# Refining a three-helix minibinder against a NIPSNAP domain protein

The surface covered by this binder was mostly greasy, with charges around its rim: target helices offered methionine, phenylalanine and alanine, a proline-containing stretch lay nearby, and a strand ran alongside. The target was a NIPSNAP domain-containing protein from Actinomycetes, possibly a single domain of it. The binder was a 71-residue minibinder.

Target sequence: MRTYELRAYTLSSREAFDSYRTVHYPRHPTGFAHHGVGLHGLWTAQDGSLVLYALVSYAEGEDPEKVAERFMRSAEFQADMAGFDPSTIVDVTTTRFKPSAGSPLL

Starting binder sequence: NEEESAKIFEKPKKLVKKVLKKLGIESFGDKKKIRENKKEIKKEAIKEAREKGYSKDEIKLLYFILLFLPR

Predicted complex (target, then binder):
Amino acid sequence: MRTYELRAYTLSSREAFDSYRTVHYPRHPTGFAHHGVGLHGLWTAQDGSLVLYALVSYAEGEDPEKVAERFMRSAEFQADMAGFDPSTIVDVTTTRFKPSAGSPLL
Amino acid sequence: NEEESAKIFEKPKKLVKKVLKKLGIESFGDKKKIRENKKEIKKEAIKEAREKGYSKDEIKLLYFILLFLPR
């Protein structure tokens, strides 16, 4: 079974939030797939806060920290993030899950 | 180039490693302590990088490393 991870990225401004959400994060799926990472959803908060929620998954048996660090160092990640200022991401929180029987995501 | 891309992270990664040790965190492998101290690690790393005269591009790479710390 894959490991699932909900990420909550808090951005420092409306401009950074819109850029990260609409330009940079949507570039990731190709590089994600090359590294065994699945992207299952992107959501915004209903309360209007500057938080982007992303649900990702990692291949069975992979260490998520090692996979994410490998992706960060890749040419794909650098291209995805070209023109984006990472200091505008002021907080990231994560929660990890294993699928439960009957889940549509296994 | 993957080799050149990976090489540009060496300097800021060494800085983060030193900051971890300063805060009593032995290595990048100590995931629990890193998660518990992430804000202080970030604050100290940015402070040290600026004191050492890191370029704007080097600071950017440092922020990427900090973003990808165990969460």

Structures and changes in binding alike were calculated here; nothing was measured at the bench.

In the starting model, binder helix 3 supplied the greasy core. Its F64 and F68 covered the target's M72 and F77, Y63 and K60 lay on P86, and L67 reached I89 and V92. From helix 1, F9 packed on M72, R73 and Q78, while K13 paired with the target's E69. Helix 2 placed K31 near D63 and E65. At the binder's C-terminus, R71 met V92 and T94 but sat close to R7, a like charge.

Each design below was made from the incumbent, the best design up to that point.

## K38→W, K42→I and R71→W

The interaction between the target and the K38→W, K42→I, R71→W variant was predicted to suffer badly, and the start remained the incumbent. On helix 2, W38 packed on the target's D91 and V92, which K38 had only grazed, while I42 lost K42's faint touch on I89 and V90. At the C-terminus, R71 had packed on V92 and T94 and held T94 through a backbone hydrogen bond; W71 made only glancing contacts. That lost anchor may have outweighed W38's gain, though the mutations were not separated.

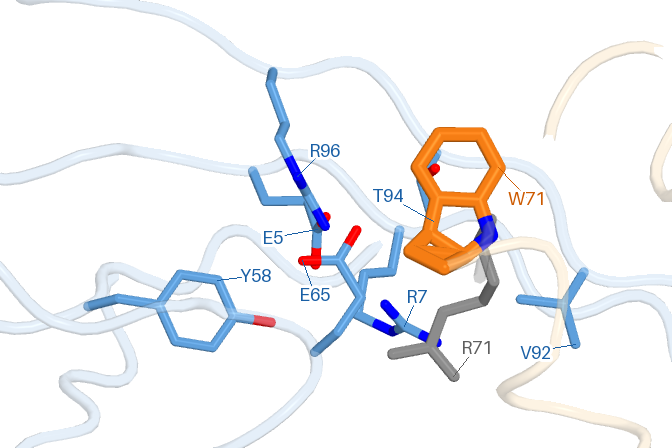
Close-up of R71→W near the target's R7, V92 and T94, with the old side chain in gray, the new one in orange and target residues in blue. Each close-up shows one of several predicted models, with close polar atoms joined by dashes; the text counts only contacts that most of the models share.

## K60→V, L67→M and P70→K

Mutant K60→V, L67→M, P70→K: target binding was predicted to be strongly diminished, so the incumbent stood. All three positions were on helix 3, where K60 had packed on the target's P86, L67 on I89 and V92, and P70 on E65. The model gave no trustworthy placement for the variant, so its new contacts could not be read. The contacts therefore don't show which mutation did the harm.

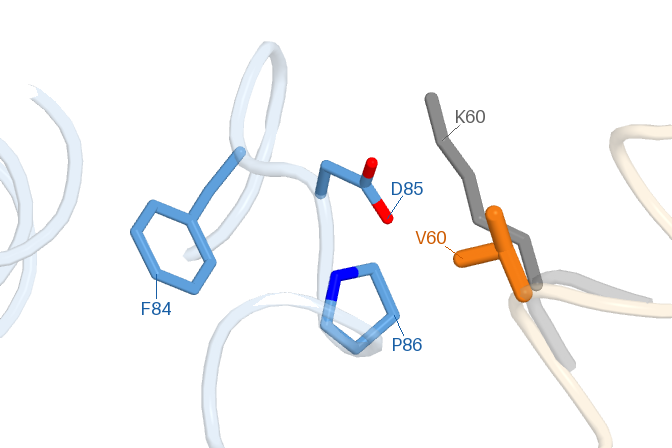
Close-up of K60→V near the target's F84, D85 and P86, with the variant laid onto the earlier design's pose.

## F9→M, K42→F and P70→N

With F9→M, K42→F and P70→N swapped in, the binder ended up a far weaker one by prediction, and the incumbent was kept. F9, on helix 1, had packed on the target's M72, R73 and Q78. K42 had only brushed I89 and V90, and P70 had rested on E65. Again the docked position was too uncertain to interpret. Losing F9's aromatic ring is a plausible contributor, but the other two mutations could have mattered as well.

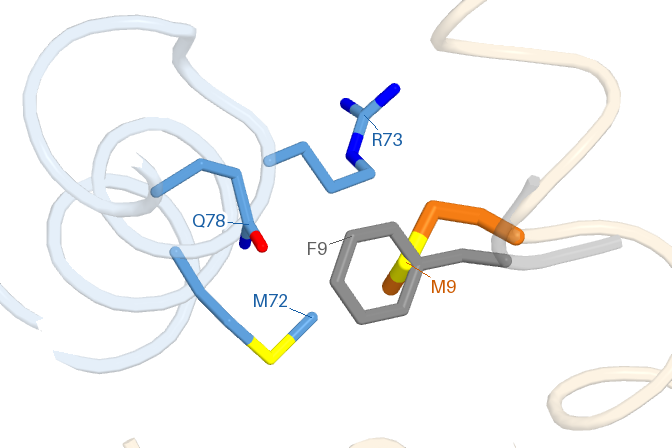
Close-up of F9→M near the target's M72, R73 and Q78, with the variant laid onto the earlier design's pose.

## K13→R, K31→L and K42→L

[K13→R, K31→L, K42→L] predicted binding outlook: strongly negative. The incumbent did not change. K13 on helix 1 had formed a salt bridge with the target's E69, and K31 on helix 2 had done the same with D63 and E65; K42 made only slight contact. Arginine preserved the charge at 13, but leucine removed it at 31, which may have cost the pairing with those acids. No reliable pose emerged to test that idea.

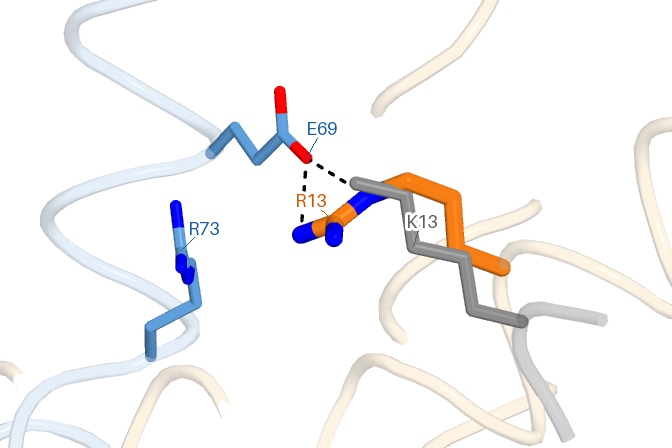
Close-up of K13→R near the target's E69 and R73.

## Y54→F, F64→Y and F68→E

Comment attached to Y54→F, F64→Y, F68→E: predicted to help binding by a large margin. This design became the incumbent. Y54, in a loop, touched nothing on the target before or after. On helix 3, Y64 stayed on F77, M81 and P86 but gave up M72. F68 had packed on A68, M72 and F77; E68 kept only M72 but formed a salt bridge with the target's R7. Elsewhere, E10 paired with R73, F9 reached E69, and S5 gained a backbone hydrogen bond to Q78. Placing a negative charge beside R7 probably helped, though the three mutations arrived together.

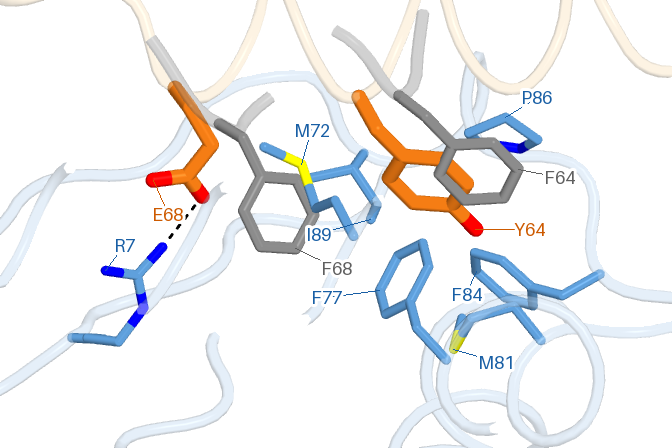
Close-up of F64→Y and F68→E near the target's R7, M72, F77, M81 and P86.

## E2→V and E68→W

Introducing E2→V and E68→W into the binder was predicted to lower its affinity for the target greatly, so the incumbent held. Near the start of helix 1, E2 had packed on the target's S74 and A75 and hydrogen-bonded to A75's backbone; V2 made no steady contact. On helix 3, W68 packed on R7, A68 and M72, but the salt bridge to R7 was gone. More greasy contact at 68 apparently did not make up for the lost polar partners, although the two effects can't be divided.

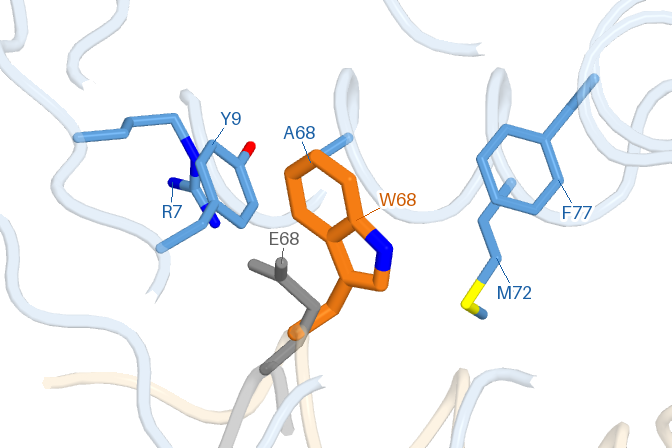
Close-up of E68→W near the target's R7, A68, M72 and F77.

## E2→M

The interaction between the target and the E2→M variant was predicted to suffer severely, and the incumbent stayed. This mutation stood alone. E2's contacts with S74 and A75 vanished, including its hydrogen bond to A75's backbone, and M2 found no steady partner. S5 also lost its backbone hydrogen bond to Q78, and K13 drifted close to R73, a like charge. The likely reason is that methionine's uncharged, greasy side chain could not replace glutamate's polar contact.

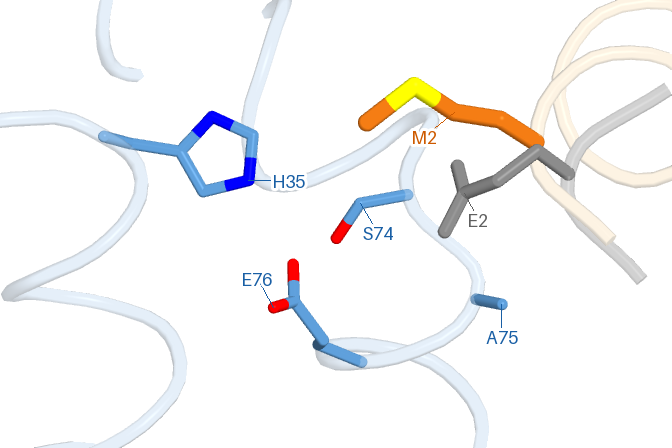
Close-up of E2→M near the target's S74, A75 and E76.

## F9→L

Mutant F9→L: target binding was predicted to be greatly diminished, leaving the incumbent in place. Also tested alone, L9 still packed on the target's M72 and R73 but no longer on E69. Nearby, E2 lost its contacts with A75, hydrogen bond included, and S5 lost its packing there. Leucine is smaller than phenylalanine and has no aromatic ring, so it probably filled this spot less well.

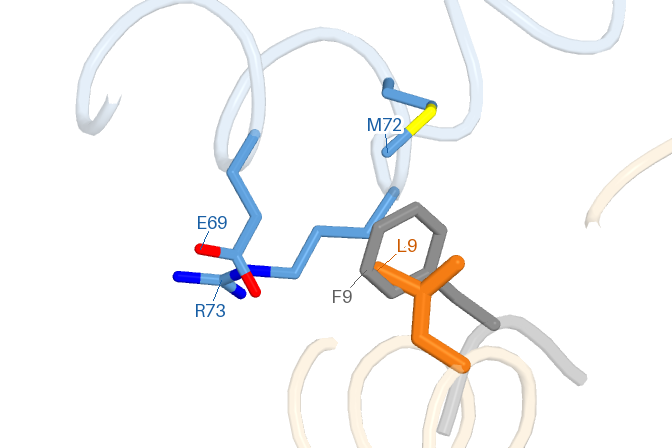
Close-up of F9→L near the target's E69, M72 and R73.

## Y64→F and E68→R

With Y64→F and E68→R swapped in, the binder was predicted to end up weaker, and the incumbent was retained. F64 packed on the same target residues as Y64: F77, M81 and P86. At 68 the change was sharper, as a salt bridge with R7 gave way to a positive charge close to both R7 and R96. R71 gained a salt bridge with D91, while K31 lost its own with E65. Repulsion around R68 is a reasonable explanation, with the caveat that Y64 changed too.

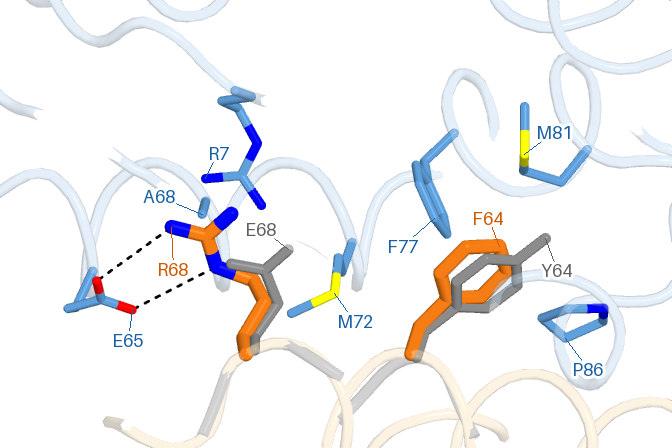
Close-up of Y64→F and E68→R near the target's R7, M72, F77, M81 and P86.

## E10→W and K60→V

[E10→W, K60→V] predicted binding outlook: about neutral. The incumbent was not replaced. On helix 1, W10 gave up E10's salt bridge with the target's R73 but packed on that same residue. On helix 3, V60 packed on P86 just as K60 had. Each new side chain kept its predecessor's partner, which may be why the pair was tolerated.

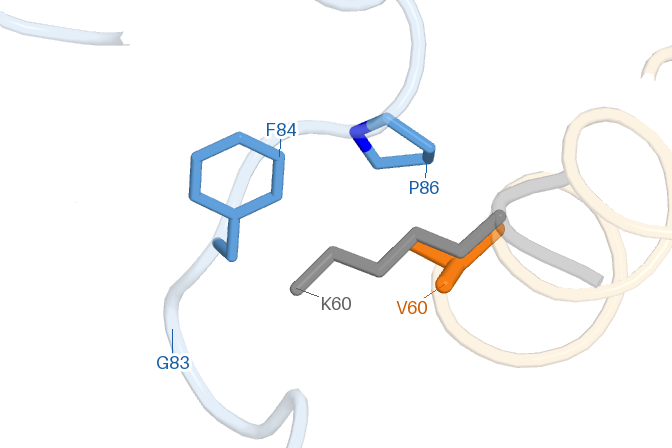
Close-up of K60→V near the target's G83, F84 and P86.

## A6→I and K13→L

Comment attached to A6→I, K13→L: predicted to hurt binding substantially. The incumbent survived. Both positions were on helix 1. I6 merely grazed the target's R73, as A6 had. K13 had packed on E69 and formed a salt bridge with it, whereas L13 only skimmed E69 and R73. E10 lost its salt bridge with R73 as well. An uncharged leucine could not pair with E69, a likely part of the cost, though A6→I may have contributed.

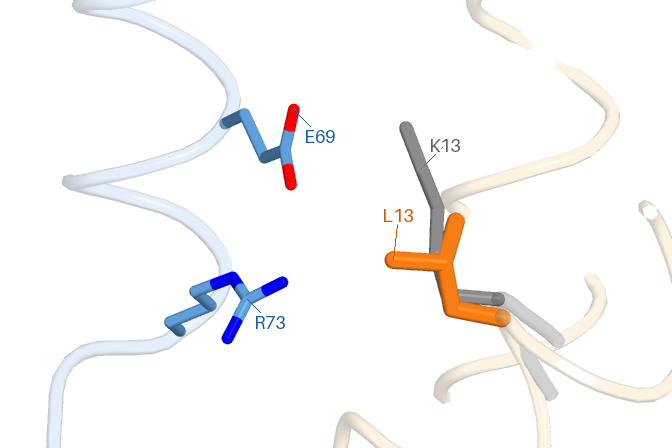
Close-up of K13→L near the target's E69 and R73.

## N1→R

Introducing N1→R into the binder was predicted to lower its affinity for the target greatly, so the incumbent remained. R1, in the loop before helix 1, grazed A75 just as N1 had. Further away, S5 lost its backbone hydrogen bond to Q78, L61 stopped packing on Q78, and K13 came near R73. These shifts accompanied the drop, but the contacts don't explain why this one mutation produced so large an effect.

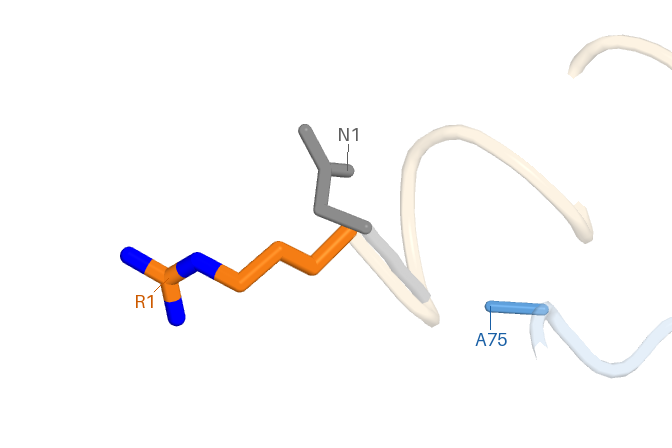
Close-up of N1→R near the target's A75.

## P70→S and R71→S

The interaction between the target and the P70→S, R71→S variant was predicted to benefit, and this design became the new incumbent. P70 had made no steady contact by this stage; S70 brushed V92. R71 had packed on V92 and hydrogen-bonded to its backbone. S71 kept the packing and made a backbone hydrogen bond to T94 instead. K38 gained a salt bridge with D91, and L67 packed on D91, while K31 lost its salt bridge with E65. Small serines seemed to suit this end of the binder, but their shares can't be separated.

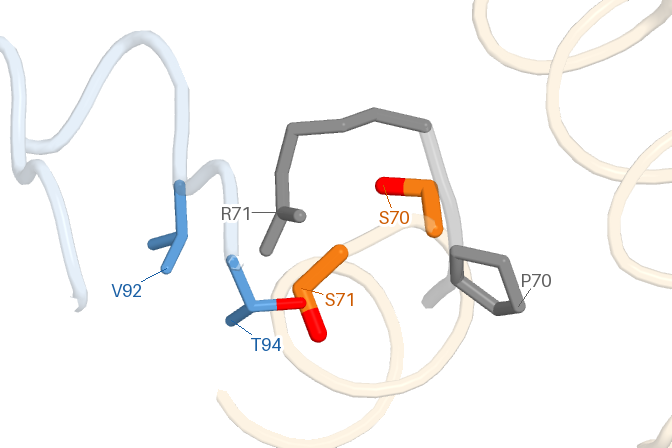
Close-up of P70→S and R71→S near the target's V92 and T94, with the old binder laid onto the new pose.

## L61→M

Mutant L61→M: target binding was predicted to be enhanced, and the incumbent changed again. On helix 3, L61 had only skimmed the target's M72, F77 and Q78, whereas M61 packed firmly on M72 and F77. K13's closeness to R73 also disappeared, as did E68's contact with A68. Because this mutation was made alone, the predicted gain belongs to it. Methionine's longer, flexible side chain probably reached the greasy patch better.

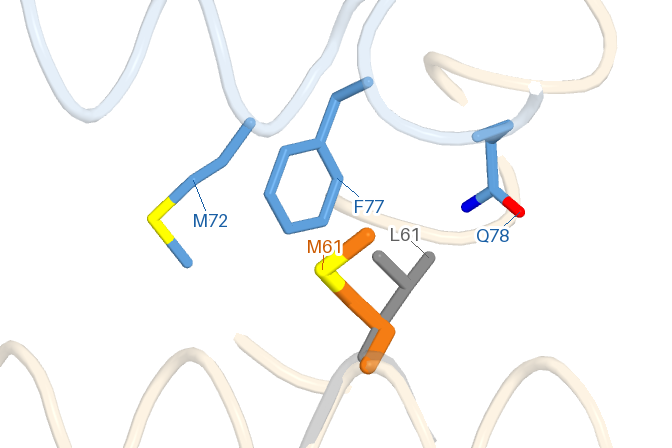
Close-up of L61→M near the target's M72, F77 and Q78.

## S5→V, Y63→F and Y64→T

With S5→V, Y63→F and Y64→T swapped in, the binder was predicted to end up much weaker, and the incumbent stayed. V5 touched more of the target than S5 had, adding S74 and Q78 to A75. F63 still packed on P86 and S87. T64, however, lost M81 and P86, keeping F77 and adding M72, and E2 lost its contacts with A75. Replacing a large aromatic with small threonine may explain much of the drop, but the trio was not dissected.

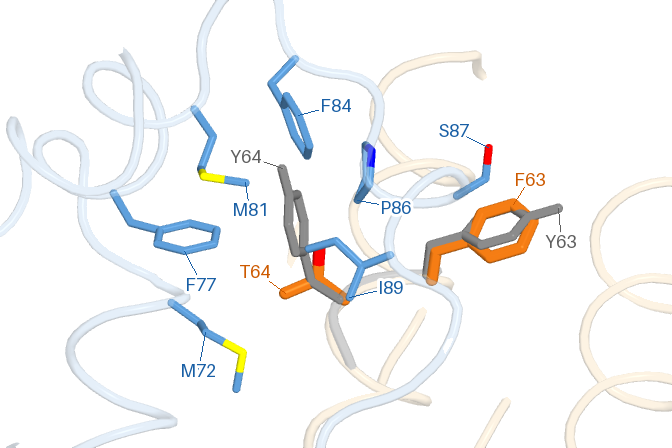
Close-up of Y63→F and Y64→T near the target's F77, M81, P86 and S87.

## K42→R

[K42→R] predicted binding outlook: about neutral. The incumbent was unchanged. K42, on helix 2, had no steady contact with the target, and R42 only grazed S87 and I89. The mutation kept the positive charge and barely altered the interface, which fits the flat result.

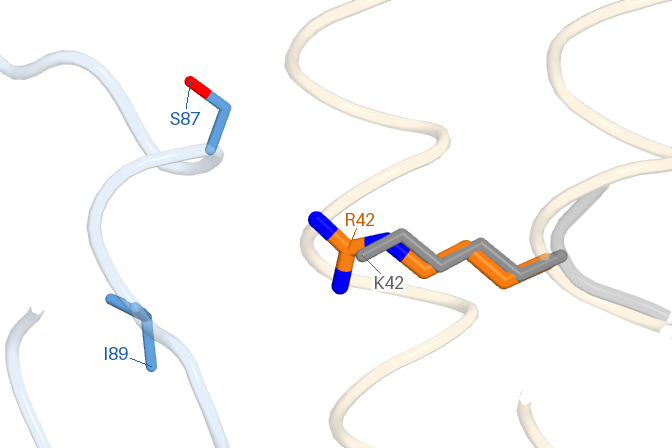
Close-up of K42→R near the target's S87 and I89.

## F9→R, Y64→R and L67→M

Comment attached to F9→R, Y64→R, L67→M: predicted to hurt binding severely. The incumbent was kept. F9 had packed on the target's E69, M72 and R73, Y64 on F77, M81 and P86, and L67 on I89, D91 and V92. The variant had no dependable pose, so its contacts can't be compared. Putting two positive charges in place of aromatics on a greasy surface probably did damage, though no single mutation can be blamed.

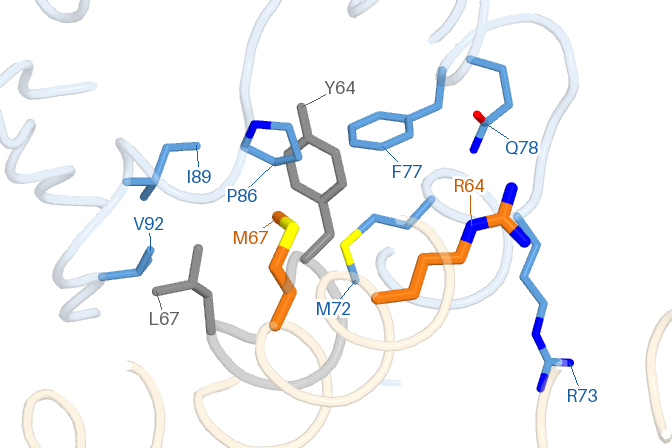
Close-up of F9→R, Y64→R and L67→M near the target's M72, F77, P86, I89 and V92.

## The design that came out ahead

The best design was the one completed by L61→M. It carried Y54→F, F64→Y, F68→E, L61→M, P70→S and R71→S, and was predicted to bind far better than the start.

Final binder sequence: NEEESAKIFEKPKKLVKKVLKKLGIESFGDKKKIRENKKEIKKEAIKEAREKGFSKDEIKMLYYILLELSS

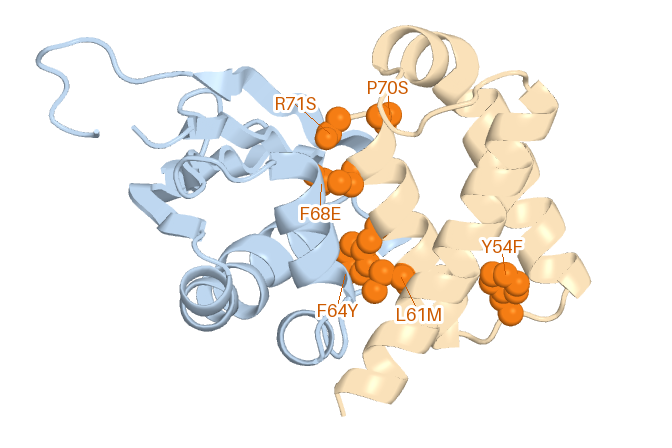
The whole final complex, with the target in pale blue, the binder in pale orange and the side chains that differ from the start as orange spheres.

## What this target wants from a binder

The predictions favor a greasy center with well-matched charges around it. On helix 1, F9 should stay a large aromatic: leucine alone was costly, and methionine and arginine appeared only in failing groups. On helix 3, M61 suits the target's M72 and F77, with direct support from a single mutation. An aromatic at 64 and leucine at 67 also look worth keeping, though the evidence there comes from combinations.

Polar positions matter too. E2 is favored for its contact with A75, since methionine alone was predicted to be very harmful. E68 faces R7, and both tryptophan and arginine there came with losses, always beside another mutation. K13 suits E69; its replacements also failed only in company.

Some positions look forgiving. K42→R changed little, and V60 was tolerated alongside W10, even though K60→V had earlier been part of a failing group. At the C-terminus, serines at 70 and 71 are favored as a pair.

The things to avoid are positive charge near R7, loss of the aromatic at 9, and arginine at position 1, where the predicted penalty was clear but its cause was not.